# Substitutions in a minibinder against a Chryseobacterium protein

A tryptophan sits on a β-strand of the target, in a site otherwise rich in serine and threonine. The target is a carboxypeptidase regulatory-like domain-containing protein from Chryseobacterium, and the binder is a 65-residue miniprotein. All structures and effects on binding described here come from computation, not experiment.

Target sequence: MKKIILFTVLLFSSLTFSQKISILDEETRSPIPYAKLILKDKDYYKNTEENGQAQLENTEEISEIQFFGYENLKVEKYQTVYLLKPKFTEIEEVEISKPTFSENFKIGKIEKSSTFFGARTTMWSVGKEIKILNFPKKRLYVKSLKFSSRLNEKHSATIKVNFYYNENGLPGHIYKSMIITCFKNKKYTEYIVQKPFAFPKEGVIIGFEWIFNNENAYQKKTLIQGKTELVIAHEPLIGAINENSNNFITGSISNGDWVFTNVSSSSIGNIAIQLELTN

Starting binder: MLYFVAILSLYYDKEEGSYFLVAKARDENGEIVVREFEVPPDEDSDDDDEVILNLFGITIVRKRR

The predicted pose of the binder on its target:
Amino acid sequence: MKKIILFTVLLFSSLTFSQKISILDEETRSPIPYAKLILKDKDYYKNTEENGQAQLENTEEISEIQFFGYENLKVEKYQTVYLLKPKFTEIEEVEISKPTFSENFKIGKIEKSSTFFGARTTMWSVGKEIKILNFPKKRLYVKSLKFSSRLNEKHSATIKVNFYYNENGLPGHIYKSMIITCFKNKKYTEYIVQKPFAFPKEGVIIGFEWIFNNENAYQKKTLIQGKTELVIAHEPLIGAINENSNNFITGSISNGDWVFTNVSSSSIGNIAIQLELTN
Amino acid sequence: MLYFVAILSLYYDKEEGSYFLVAKARDENGEIVVREFEVPPDEDSDDDDEVILNLFGITIVRKRR
Repeated sequence: MKKIILFTVLLFSSLTFSQKISILDEETRSPIPYAKLILKDKDYYKNTEENGQAQLENTEEISEIQFFGYENLKVEKYQTVYLLKPKFTEIEEVEISKPTFSENFKIGKIEKSSTFFGARTTMWSVGKEIKILNFPKKRLYVKSLKFSSRLNEKHSATIKVNFYYNENGLPGHIYKSMIITCFKNKKYTEYIVQKPFAFPKEGVIIGFEWIFNNENAYQKKTLIQGKTELVIAHEPLIGAINENSNNFITGSISNGDWVFTNVSSSSIGNIAIQLELTN
Repeated sequence: MLYFVAILSLYYDKEEGSYFLVAKARDENGEIVVREFEVPPDEDSDDDDEVILNLFGITIVRKRR
């Protein structure tokens, strides 16, 4: 009788294993790496791996799937494969004066970091407003970005970098988003933009969004009340420098959307970001 | 239970010997509140890093010299 009950409980427990799902481009059927899975009634999201797949626990139900450049997909029922529709490509601005890319200059400060921001289990974002006070009469384009980064365990890790329109010092809509790979033993991550994109006259907000998947997850030894425990954390760490924090921004997820607030004061400095701009 | 929304201020108080976090958070009724927390002692620190903040599933570390 007791052994039969134990077998029944074990068999029942085995029915709660995680399930694999795939996210694909609807047109090409190519996998969509690092897509964001908004989970119903959860205070966290998950991201797909490089192969466009994710594992879901039996308590996890997708409510929406998001990736920059695609229409958001509201999910009403479980599927093993989901398809995202690419957004229409906007027509290039007709009024771009003939770009010369004749001058390059840098904005923002980068130096050796001693303070770093990280994510363990909480979906948060750190960001920075960058603007040019005497904006030139020519259009400016982002050619590259450089930021301070550090990995603890993994050889490499990914992070999402979002460029938001600047709405009075807070993030507006995302107008550019990219997945950037950071490497262990590199103090800085530099990303060369494949196609330079606009730096608006009002400036930008640059936000860092951690990618919560198996690729970036690692276990960390932590002392909790005198006992060593293993907790989950996510690569990478994002470095700070000793700089005024007036334009430092933090945010969290609320109903699937980021909600941001300015940091009024901080003794830990500001995010180490530098842009290379061209005209 | 409180859910993290944003950091409003993070400062070191020399007399207390502690970092203090002023955060915007959401309570279980969905209402936004502002709370001040004394940051717990440096339990996660190791020889290479000082943990400045380890609350709400977020972390901030500083390299030791």

Residues numbered up to 65 belong to the binder, and those above 100 to the target. In the starting model, binder strand 1 makes backbone hydrogen bonds with the target's Ser252, Ser264, Ser265 and Ser267, while strand 5 pairs with Ser114, Phe116 and Gly118. The binder's Phe4, Ile7 and Ile58 rest against the tryptophan, Trp124.

Each variant is built on and compared with the parent, the best design up to that point.

## I58L

I58L is predicted to impair binding. In the parent, Ile58 on strand 5 packs against the target's Thr122 and Trp124, but the variant cannot be placed on the target with confidence. Leucine is just as large but branches one carbon farther from the backbone, so isoleucine's shape, or its preference for strands, may matter here.

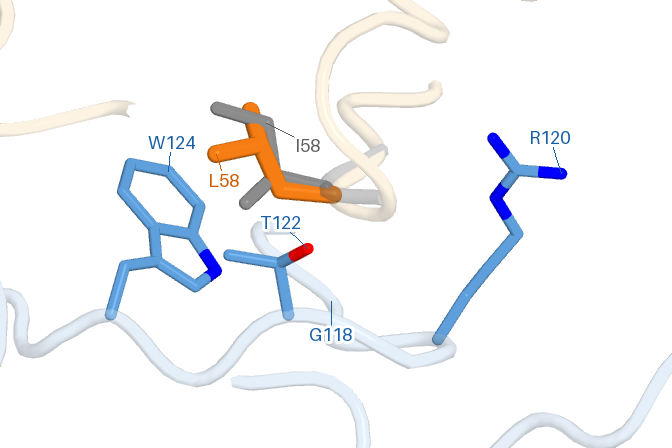
I58L near the target's Thr122 and Trp124, with the old side chain gray, the new one orange and target residues blue. The close-ups each come from a single predicted structure, whose polar contacts are dashed; the text goes by what most predictions agree on, which may be fewer bonds.

## L10F

L10F is predicted to improve binding and becomes the parent. Both residues at this strand 1 position make backbone hydrogen bonds with the target's Ser265 and Ser267 and pack against Ile268. The broader ring might cover Ile268 better, but the unchanged contacts do not explain the gain.

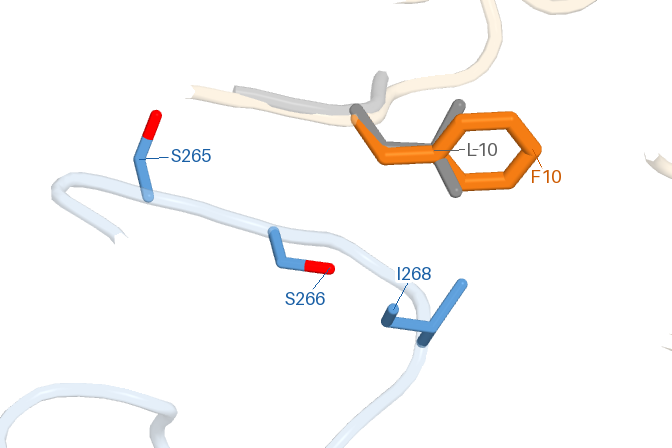
L10F beside the target's Ser265, Ser266 and Ile268.

## S9Y

With S9Y, binding is predicted to be impaired. Ser9 hydrogen-bonds to the target's Ser265, including its backbone, whereas tyrosine only packs against it. Elsewhere on strand 1, Val5 loses its backbone pairing with Ser252, Phe10 loses its pairing with Ser265, and Ile7 stops packing on Thr250. The bulky ring probably disturbs how the whole strand lies.

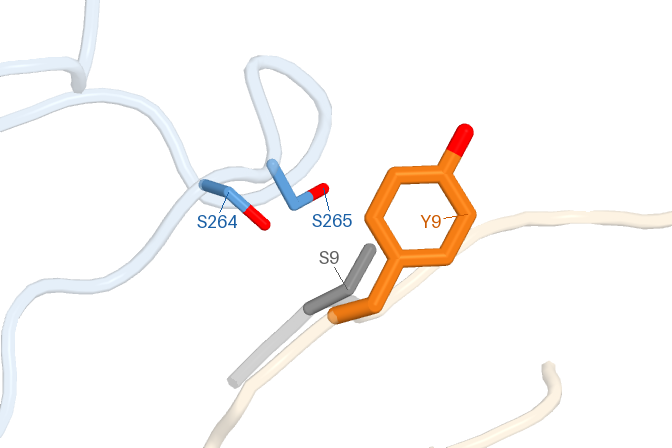
S9Y beside the target's Ser264 and Ser265.

## A6L

A6L is predicted to impair binding severely. Ala6, on strand 1, only grazes the target's Thr250 and Thr261, and the leucine variant yields no reliable complex. Light contact need not mean spare room: a methyl group may be all that fits.

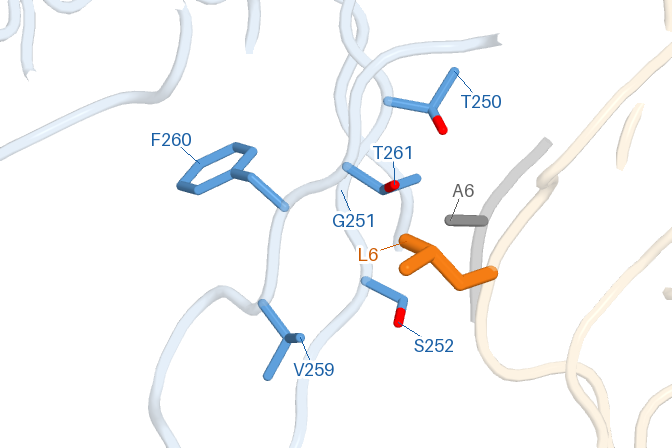
A6L among the target's Thr250, Gly251, Ser252 and Thr261.

## F4K + F56H

Together, F4K + F56H are predicted to impair binding greatly. In the parent, Phe4 packs on the target's Trp124 and Ser252, while the loop residue Phe56 has a backbone hydrogen bond to Thr122. The variant's placement is uncertain. Putting a charge where a ring meets tryptophan is a plausible cause, though the two substitutions cannot be separated.

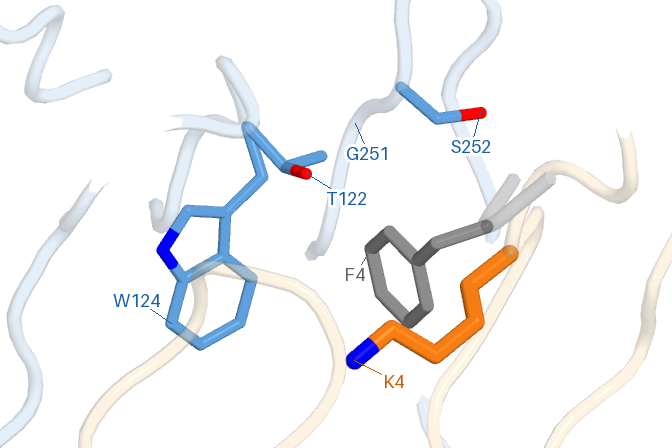
F4K near the target's Thr122, Trp124 and Ser252.

## I7K + K24R

For I7K + K24R, the prediction is strongly impaired binding. Ile7 packs against the target's Trp124 and Thr250, and Lys24, on strand 2, hydrogen-bonds to Thr261. No trustworthy binding mode emerges for the variant. Arginine retains the charge at position 24, so the new charge beside Trp124 is the likelier culprit, although this pair cannot establish that.

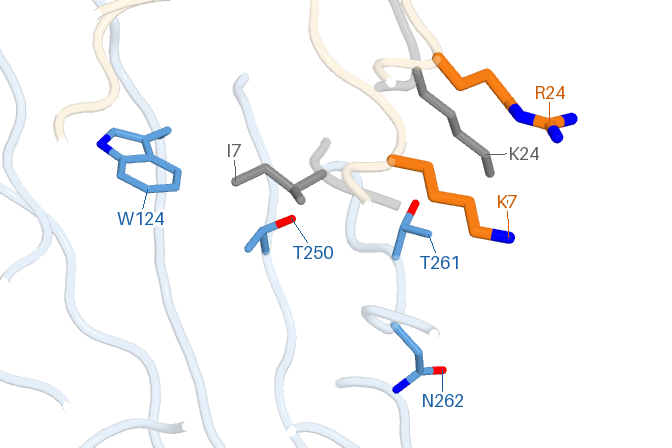
I7K + K24R laid onto the parent's pose, near the target's Trp124, Thr250 and Thr261.

## L55K

L55K is predicted to improve binding greatly and is carried forward. Leu55, on strand 4, has no consistent contact with the target, and lysine merely brushes Arg120. Since both lysine and arginine are positive, the contacts offer no explanation. Replacing an exposed hydrophobic residue might favor the binder's own fold, but that is conjecture.

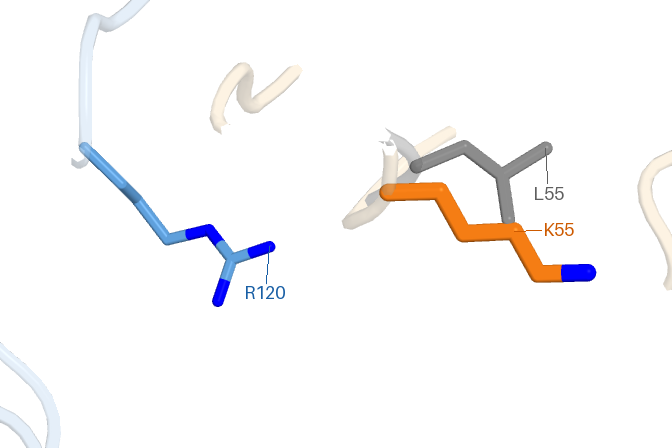
L55K near the target's Arg120.

## I7L + S9D

The pair I7L + S9D is predicted to improve binding, making this variant the parent. Ile7 packs on the target's Trp124, Thr250 and Val263. Leu7 keeps Trp124 but turns to Phe117 and Ile268, giving up the backbone hydrogen bond to Thr250. Position 9 stays peripheral, its faint contact moving from Ser264 and Ser265 to Ser267 and Ile268.

Elsewhere, the binder's Phe4 gains packing on Thr122, Asn54 packs on Arg120, and Glu50 forms a salt bridge with Arg150. Val5 loses contact with Val259, and Leu8 with Thr261 and Ser264. Leucine's more hydrophobic surroundings could account for the gain, but neither substitution is tested alone.

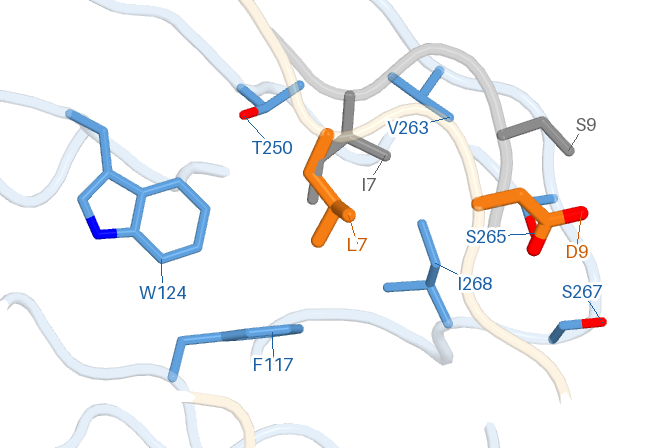
I7L + S9D with the target's Phe117, Trp124, Thr250, Ser267 and Ile268.

## L7Q

L7Q is predicted to impair binding sharply. Leu7 lies against the target's Phe117, Trp124 and Ile268, and with glutamine the complex cannot be modelled confidently. An amide is costly to bury without hydrogen-bond partners, so this patch appears to need a nonpolar side chain.

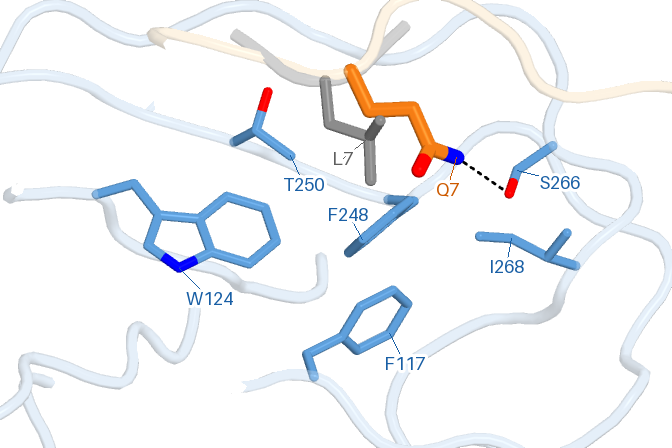
L7Q among the target's Phe117, Trp124 and Ile268.

## R62Q + K63R

R62Q + K63R leaves predicted binding essentially unchanged, and the parent stays. On strand 5, Gln62 preserves arginine's hydrogen bond to the target's Thr115 and trades one to the Ser267 backbone for one to the Ser114 backbone. Arg63, like lysine, pairs with and packs on Ser114, and remains near the like-charged Lys112.

The binder's Asp9 gains packing on Ser266, and Phe10 on Thr115 and Phe117, without a net benefit. This strand end seems to accept polar replacements that keep similar interactions.

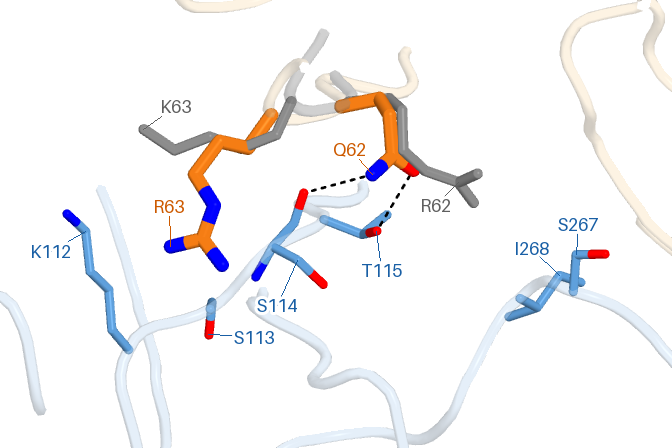
R62Q + K63R near the target's Lys112, Ser114, Thr115 and Ser267.

## A6V

A large impairment of binding is predicted for A6V. Alanine's light touch on the target's Thr250 and Thr261 gives way to a complex with no dependable arrangement. Valine is smaller than leucine and well suited to strands, so its similar result strengthens the inference that space is tight.

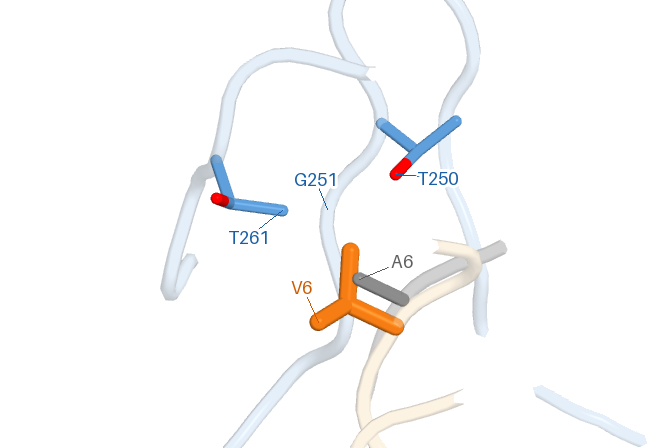
A6V beside the target's Thr250, Gly251 and Thr261.

## D44L

D44L is predicted to make little difference to binding and is not kept. In this binder loop, Asp44 skims the target's Lys220 and Lys221, while leucine skims Leu223. Glu43 loses its packing on Leu223, Asp42 gains backbone pairing with Gly226, and Asp9 and Lys24 gain packing on Ser266 and Thr261, respectively. The loop seems able to exchange one marginal arrangement for another.

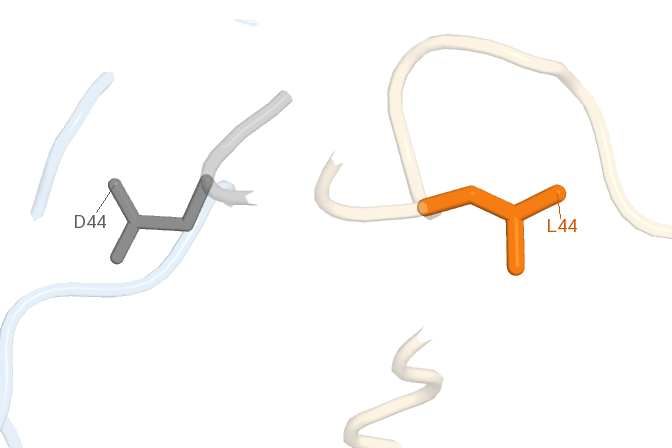
D44L with the old binder laid onto the new pose, and no target residue close enough to be drawn.

## A6G + E43D

Combining A6G + E43D is predicted to impair binding substantially. Gly6 still grazes the target's Thr250 but no longer reaches Thr261. Asp43 packs on Leu223 as glutamate does, while the salt bridge to Arg150 passes from the binder's Glu50 to Asp49. Glycine may loosen strand 1 or leave a gap, but the shorter acid in the loop could also be responsible.

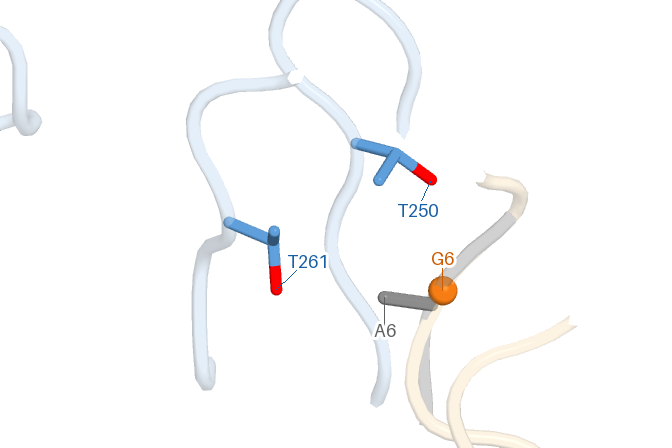
A6G beside the target's Thr250 and Thr261.

## F4T

On its own, F4T is predicted to impair binding heavily. Phe4 packs on the target's Thr122 and Trp124 and has a backbone hydrogen bond to Ser252; the threonine variant finds no convincing placement. Threonine suits strands and offers the same backbone groups, so the loss of the large nonpolar ring is the likely cause.

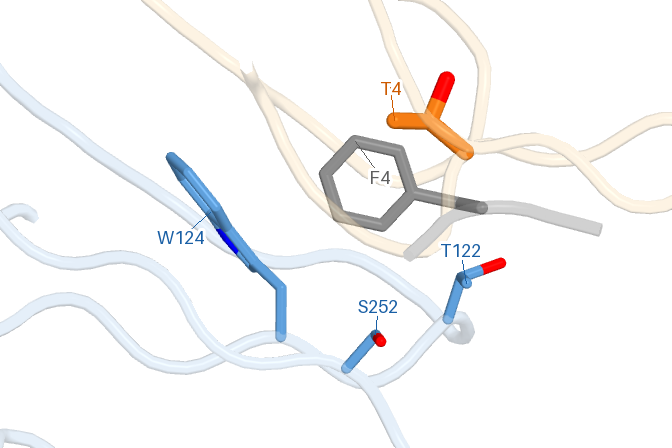
F4T near the target's Thr122, Trp124 and Ser252.

## L7Y

L7Y is predicted to impair binding markedly. Tyrosine keeps the target's Trp124 but leaves Phe117 and Ile268 for Phe248 and Thr250, with a backbone hydrogen bond to Thr250. The binder's Phe4 loses its packing on Thr122, and Lys24 its hydrogen bond to Thr261. New packing of Thr59 on Arg120 and the separation of Lys63 from Lys112 do not compensate. The ring seems too large for leucine's niche.

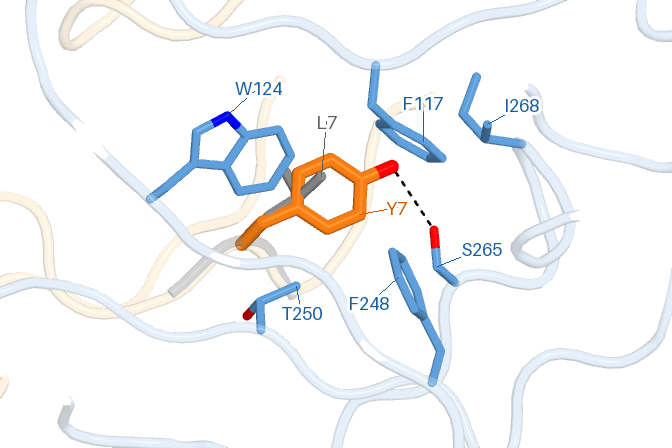
L7Y among the target's Phe117, Trp124, Phe248, Thr250 and Ile268.

## F4L + L7G

F4L + L7G is predicted to impair binding severely. In the parent, both residues touch the target's Trp124, with Phe4 also on Thr122 and Leu7 on Phe117 and Ile268. The variant has no well-defined bound position. Shrinking both side chains probably removes too much hydrophobic packing, though whether leucine alone would serve at position 4 remains unknown.

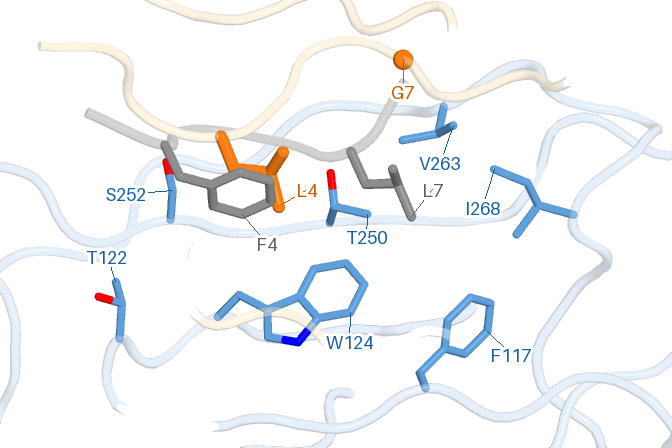
F4L + L7G near the target's Phe117, Thr122, Trp124 and Ile268.

## F10L + E43D

With F10L + E43D, binding is predicted to be greatly impaired. Phe10 only lightly touches the target's Ser267 and Ile268 in this parent, whereas Leu10 makes a backbone hydrogen bond to Ser267 and packs on Ile268. Asp43 retains the packing on Leu223. The binder's Thr59 and Lys63 gain packing on Arg120 and Phe116, but Leu7 loses Phe117, and the Arg150 salt bridge again moves from Glu50 to Asp49.

The result agrees with the earlier preference for Phe10. However, both variants containing E43D share the salt-bridge shift and a large predicted loss, so that substitution may contribute.

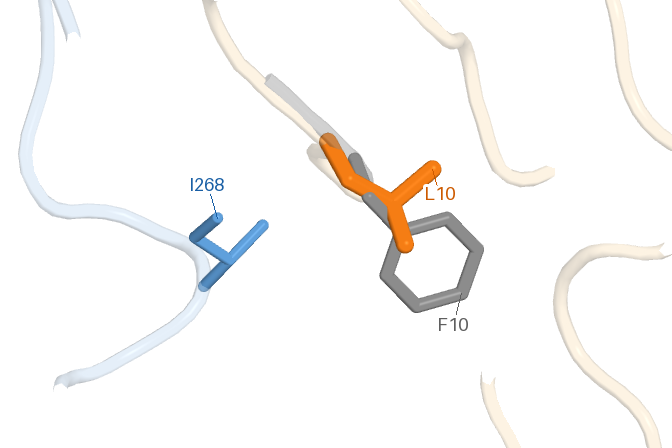
F10L beside the target's Ile268.

## The final design

The best design carries I7L + S9D + L10F + L55K. It is predicted to bind far better than the starting binder, and its interface is modelled with confidence.

Final binder: MLYFVALLDFYYDKEEGSYFLVAKARDENGEIVVREFEVPPDEDSDDDDEVILNKFGITIVRKRR

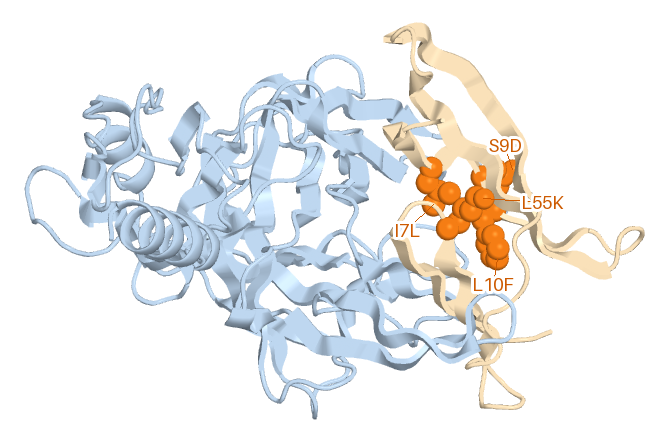
The final complex, with the target pale blue, the binder pale orange and side chains that differ from the start as orange spheres.

## What this target wants from a binder

The predictions favor well-fitted hydrophobic side chains around the target's Trp124: phenylalanine at binder position 4, isoleucine at 58, and a medium aliphatic residue at 7, where leucine also reaches Phe117 and Ile268. Backbone hydrogen bonds frame this cluster, from the binder's Val5 to Ser252, and from Gly57, Thr59, Val61 and Lys63 to the target stretch between Ser114 and Thr122.

They also favor alanine at binder position 6, a small polar residue at 9, phenylalanine at 10 and lysine at 55, although contacts do not explain the last two. Positions 44, 62 and 63 tolerate the replacements tried. The binder's Glu43 and the salt bridge from Glu50 to the target's Arg150 are worth retaining, on less direct evidence.

The models argue against polar or charged side chains at positions 4 and 7, tyrosine at 7 or 9, anything larger than alanine at 6, and even the shift from isoleucine to leucine at 58.